User: The target is a DNA-binding protein from Rhodanobacteraceae, or possibly one domain of it: MVIKAEREMALRRRFGDVLTLSDLAAVLKYPSVGAILKARSRGRLPLTLVQMPPRRGWFATAAAVAELLCVLEDGRRHVDENEQRTPKPTETIDPEKTY

The starting design is a 94-residue minibinder: DYAMAMEHGDLIVFIEVIEDPNDPNKMTINIYLDKKGNTEPDDDPDDILPVAIIDPDGNVTLNKKVVKYLRKKFGVSLEEIILVIIEVIKKVLQ

Backbone model:
Amino acid sequence: MVIKAEREMALRRRFGDVLTLSDLAAVLKYPSVGAILKARSRGRLPLTLVQMPPRRGWFATAAAVAELLCVLEDGRRHVDENEQRTPKPTETIDPEKTY
Amino acid sequence: DYAMAMEHGDLIVFIEVIEDPNDPNKMTINIYLDKKGNTEPDDDPDDILPVAIIDPDGNVTLNKKVVKYLRKKFGVSLEEIILVIIEVIKKVLQ
């Protein structure tokens, strides 16, 4: 289990307190900054961007990115918790685990 | 590098500025368009591309596939795109 503070510290070591949109695209695997901007405008970016005067433009805080990553990881683990009642062990075989 | 947005009529304009690390007066500007209030996801690969790019020497290149996509999807004319480019130049370079 990785807590938000540990993810946040790792992000801060790589990028500082905030990520540019190019940094964010790399971390979240968006194909471009344009994809991030359109996702945000369309209500589909799962975090809030901030302005940091006197810097120009929009940024994501390391804290917000860390929280998002933790939420996504926890969602994957909880799916596995329901595994034992799978209706078809045919897929399998998998006593998955993640962890 | 940085990004910003502005409105033009019923469009929202996204402006991505990519600065030259060796010369802060040289930059590439990518211009993207969407309809204000659009909430639809779109799988068309032209949706995420800039409609226009301004290179560090000031040359403007239009992406004809994206121009066509915007006309079909939103009814945006080439003339409107040109007016947007002029406004972006004023906002970023002046």

How does it sit?

Advisor: Three binder strands and nearby loops cover a largely helical, basic patch. Binder Phe14 rests against target Leu37, Lys38 and Ser41, while binder Ala3 pairs its backbone with target Trp58. Binder Asp34 forms a salt bridge with target Arg42, and binder Asp47 with both Lys38 and Arg42. Every structure and binding outcome here is predicted from a model, not measured.

User: The first trial is P45E, at a loop proline with no lasting target contact. What happens?

Advisor: The prediction is essentially level, so the parent sequence, the best design so far, stays. Glu45 makes no lasting contact either, though binder Asn38 now leans on target Arg42.

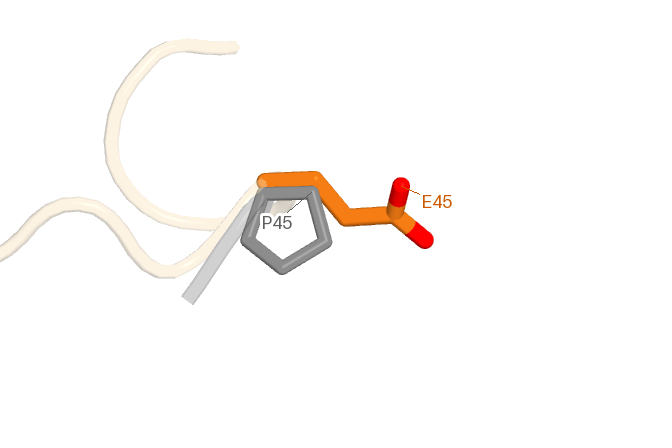
P45E, with the old binder overlaid on the new pose and no target residue near enough to draw; close-ups show old side chains gray, new ones orange and target residues blue. Throughout, dashed lines are the polar contacts of just the one model drawn; a bond that most other predictions lack is treated as absent in the text.

User: What about F14Y with Y32I? Phe14 touches target Leu37, Lys38 and Ser41, and Tyr32 covers target Gly34.

Advisor: The pair comes out behind in the prediction, with no reliable placement on the target. Burying a hydroxyl at 14 or losing the ring at 32 could be responsible.

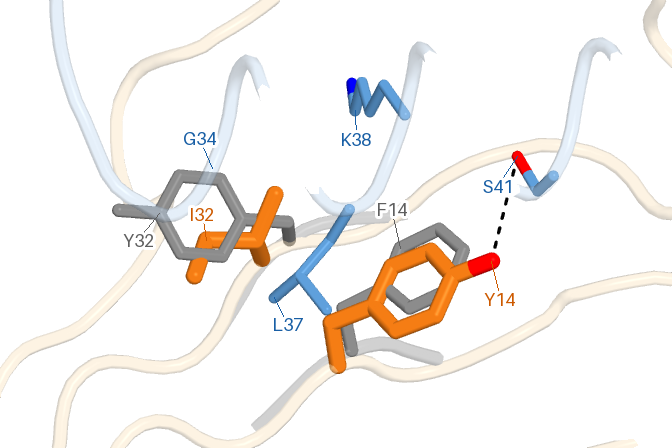
F14Y and Y32I beside target Gly34, Leu37, Lys38 and Ser41.

User: And A3M with E40K? Ala3 meets target Leu37 and Trp58, while Glu40 grazes target Arg42 and Arg44.

Advisor: This variant falls far behind, and the model cannot place it confidently. Methionine may crowd the strand pairing, and lysine may repel the arginines.

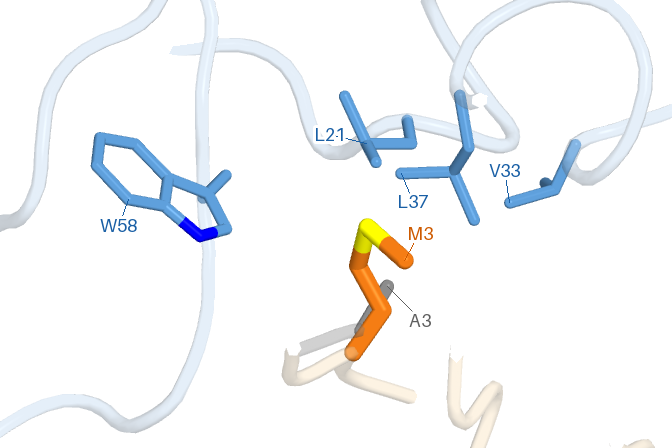
A3M, overlaid on the earlier pose, with target Leu21, Val33, Leu37 and Trp58.

User: Suppose those two positions take A3K and E40W, along with N38Q, where Asn38 brushes target Ser41 and Arg42?

Advisor: The prediction puts it far behind, again without a dependable pose. Bulk at position 3 is a shared suspect, but both variants also remove Glu40.

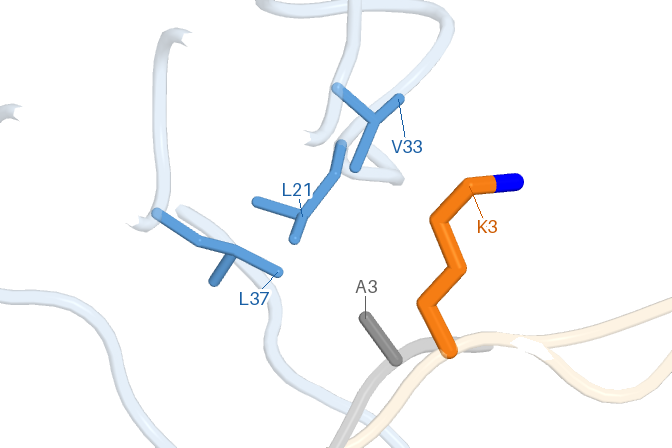
A3K near target Leu21, Val33 and Leu37.

User: How do I12V, Y32D and N38S fare? Ile12 skims target Ser41, Tyr32 covers target Gly34, and Asn38 has only its light contacts.

Advisor: They come out behind. Asp32 gains a salt bridge with target Lys38, Val12 has no lasting contact, and Ser38 grazes target Arg42. Packing on target Ala35, Leu37 and Arg44 is lost, which may outweigh the new charge pair.

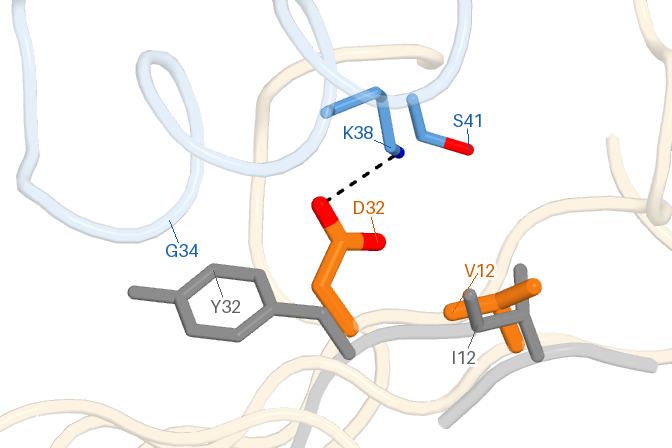
Y32D and I12V with target Gly34, Lys38 and Ser41.

User: Next come A5E and I48F. Ala5 has no stable contact, and Ile48 lies against target Pro31 and Ala35.

Advisor: Together they come out ahead in the prediction and enter the parent sequence. Glu5 forms a salt bridge with target Arg40. Phe48 keeps the packing and adds a backbone hydrogen bond to target Ser32. Either the charge match or the broader nonpolar surface could help.

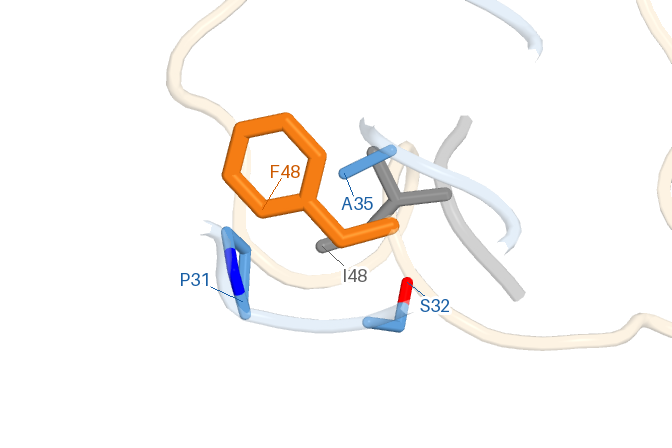
I48F with target Pro31, Ser32 and Ala35.

User: What does Y32V do alone, replacing the ring over target Gly34?

Advisor: It ends up behind. Val32 only grazes target Gly34 and Lys38, and binder Phe48 loses its hydrogen bond. Glycine has no side chain, so a broad ring probably covers backbone that valine cannot reach.

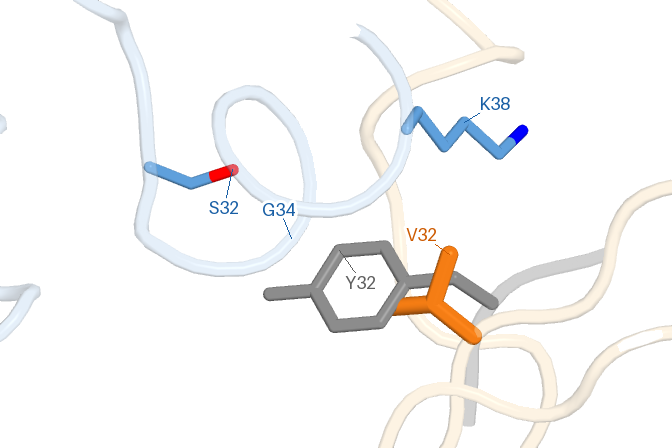
Y32V near target Ser32, Gly34 and Lys38.

User: And E16M, where the glutamate rests on target Val33?

Advisor: The prediction places it behind. Met16 still touches that valine, but the binder shifts. This spot may prefer a polar group, though the contacts do not explain why.

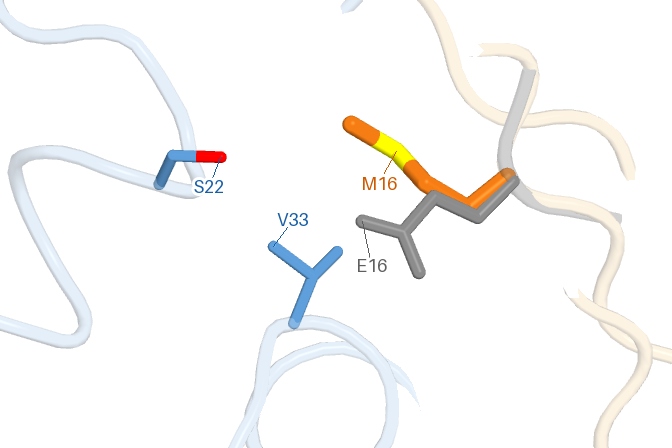
E16M with target Ser22 and Val33.

User: What about L33V, D34K and F48R? Leu33's backbone bonds to target Lys38, Asp34 pairs with target Arg42, and Phe48 meets target Pro31, Ser32 and Ala35.

Advisor: That combination lands far behind, with no trustworthy pose. Added positive charges probably clash with this basic surface, although no single change can be blamed.

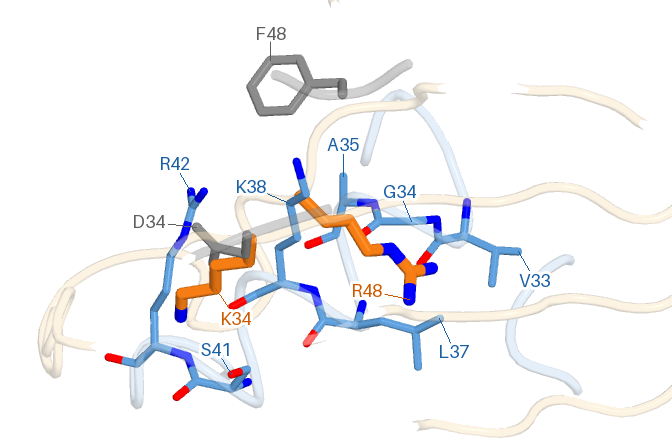
F48R and D34K, overlaid on the earlier pose, with target Val33, Gly34, Ala35, Leu37, Lys38, Ser41 and Arg42.

User: How about A3R by itself? The alanine currently touches target Leu37.

Advisor: It comes out far behind in the prediction. Arg3 reaches target Leu21 as well as Leu37, but binder Tyr2 loses its hydrogen bond to target Arg56. As with methionine and lysine, a long side chain seems to fit this nonpolar corner poorly.

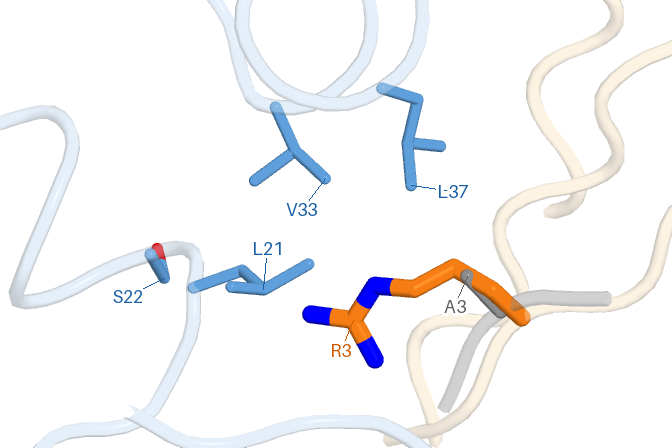
A3R among target Leu21, Ser22, Val33 and Leu37.

User: What does P45E do in the current parent sequence, where the proline still lacks a lasting contact?

Advisor: Here it comes out ahead and is kept. Glu45 remains out of contact. Binder Ala3 trades its packing on target Leu37 for backbone pairing with Trp58, and binder Met4 and Lys91 engage target Arg56. Any benefit looks indirect and, given the earlier tie, dependent on the surrounding sequence.

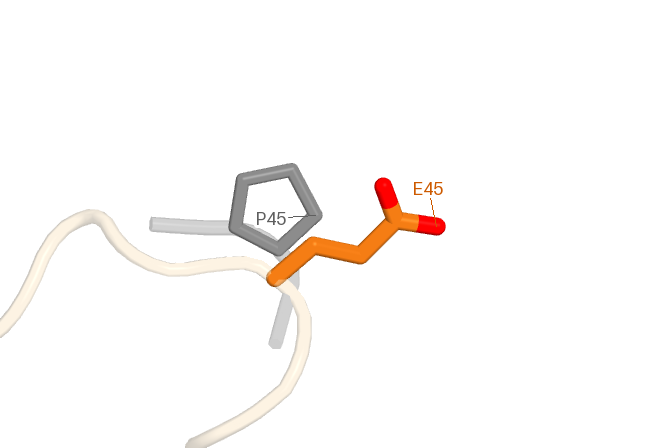
P45E, with no target residue close enough to show.

User: And E16N with Y32W? Glu16 touches target Val33, and Tyr32 now lies on target Ser32 and Gly34.

Advisor: The prediction puts this pair ahead, so both carry forward. Asn16 keeps the valine contact, Trp32 spans target Ser32, Val33 and Gly34, and binder Asp1 picks up target Thr20 and Ser22. A wider ring plausibly covers more of the helix's start, but asparagine may contribute too.

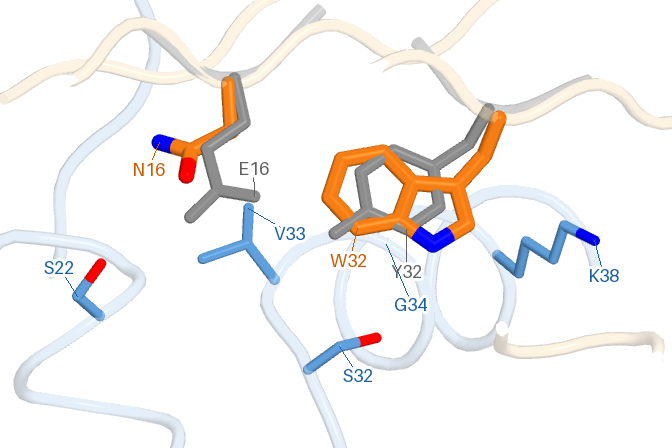
Y32W and E16N with target Ser22, Ser32, Val33, Gly34 and Lys38.

User: What follows from F48Y, at the ring touching target Pro31, Ser32 and Ala35?

Advisor: It roughly ties, leaving the parent sequence unchanged. Tyr48 keeps target Pro31 and the backbone bond to Ser32 but loses Ala35. The hydroxyl apparently adds nothing.

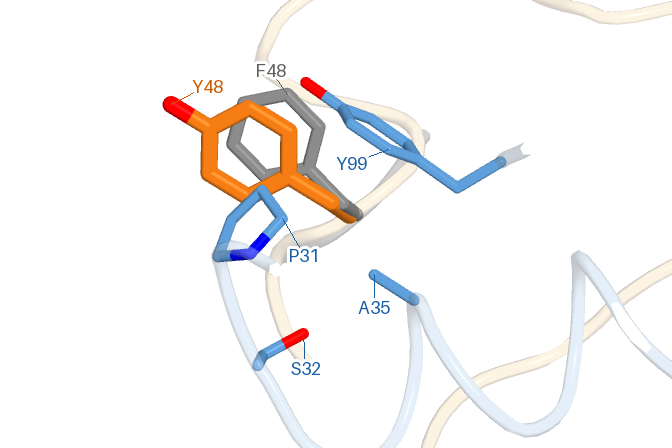
F48Y with target Pro31, Ser32, Ala35 and Tyr99.

User: How about D1S, D42S and F74Y? Asp1 contacts target Thr20 and Ser22, Asp42 grazes target Arg42, and Phe74 has no lasting contact.

Advisor: All three join the parent sequence, coming out ahead in the prediction. Ser1 keeps only the hydrogen bond to target Ser22. Binder Ser42 and the backbone of binder Glu40 now hydrogen-bond to target Arg42, which Tyr74 brushes. A better fit around that arginine may explain the shared gain.

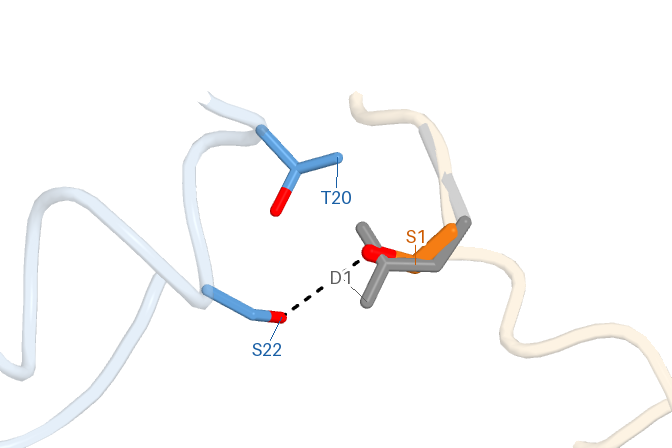
D1S beside target Thr20 and Ser22.

User: And D47N? The aspartate has salt bridges with target Lys38 and Arg42, plus a backbone bond to that lysine.

Advisor: The predicted result is about even, so Asp47 stays. Asn47 retains the backbone bond, but the salt bridges go, as do hydrogen bonds from binder Leu33 and Ser42. This charge seems dispensable, perhaps because binder Asp34 still pairs with the arginine.

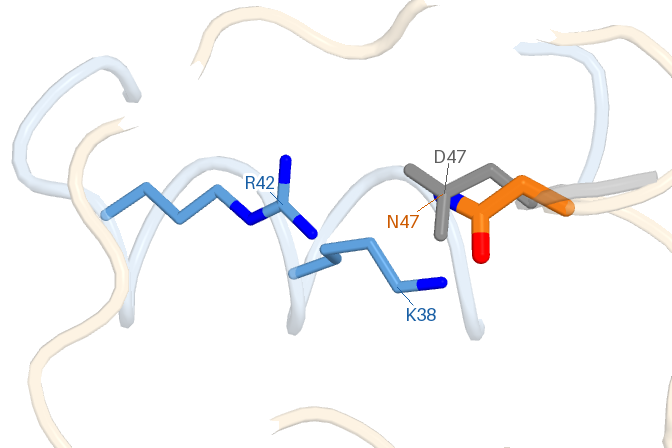
D47N, with the old binder overlaid on the new pose, beside target Lys38 and Arg42.

User: What about A3R with K91R? Ala3 now touches target Leu21 and pairs with Trp58, and Lys91's backbone bonds to target Arg56.

Advisor: The prediction leaves it far behind. Arg3 presses on target Leu37 and Trp58, close to the like charge of Arg40. Arg91 has no lasting contact, and binder Ser1, Met4 and Val92 lose contacts too. A3R's earlier result alone makes it the likelier cause.

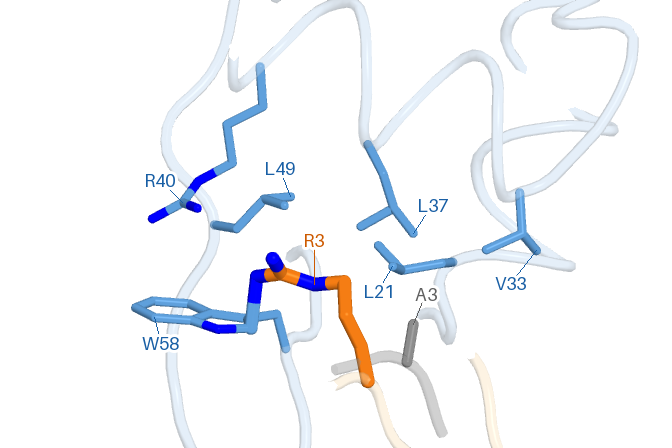
A3R with target Leu21, Val33, Leu37, Arg40, Leu49 and Trp58.

User: Which design is best overall?

Advisor: The one carrying D1S, A5E, E16N, Y32W, D42S, P45E, I48F and F74Y is predicted to be far ahead of the start, with a confidently modelled interface: SYAMEMEHGDLIVFINVIEDPNDPNKMTINIWLDKKGNTEPSDDEDDFLPVAIIDPDGNVTLNKKVVKYLRKKYGVSLEEIILVIIEVIKKVLQ

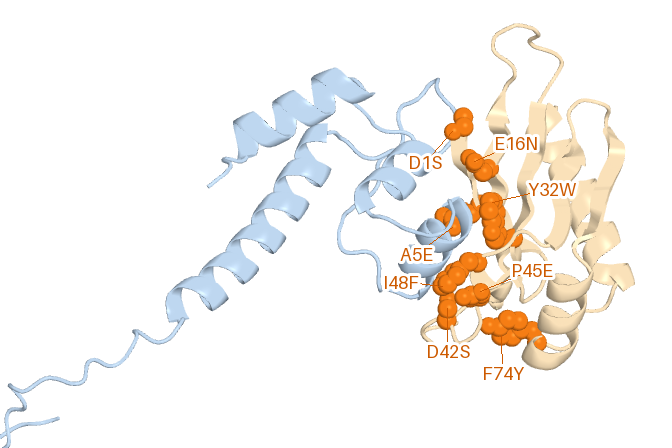
The final complex, with the target pale blue, the binder pale orange and side chains that differ from the start as orange spheres.

User: So what does this target want?

Advisor: The predictions favor a small residue at binder position 3, whose backbone pairs with target Trp58, and a broad aromatic at 32 over target Gly34. The best design also sets Phe14 against target Leu37, an aromatic at 48 against target Pro31, and a polar residue at 16 beside target Val33.

Acidic or polar partners suit the target's basic residues: binder Glu5 for Arg40, binder Asp34 and Ser42 for Arg42, and the binder backbone at 33 and 47 for Lys38. Binder Tyr2, Met4, Lys91 and Val92 hold target Arg56. Many of these preferences rest on grouped changes or retained contacts, so they are tentative.

The predictions argue against long side chains at 3, small ones at 32, methionine at 16 and, less certainly, extra positive charge facing this patch.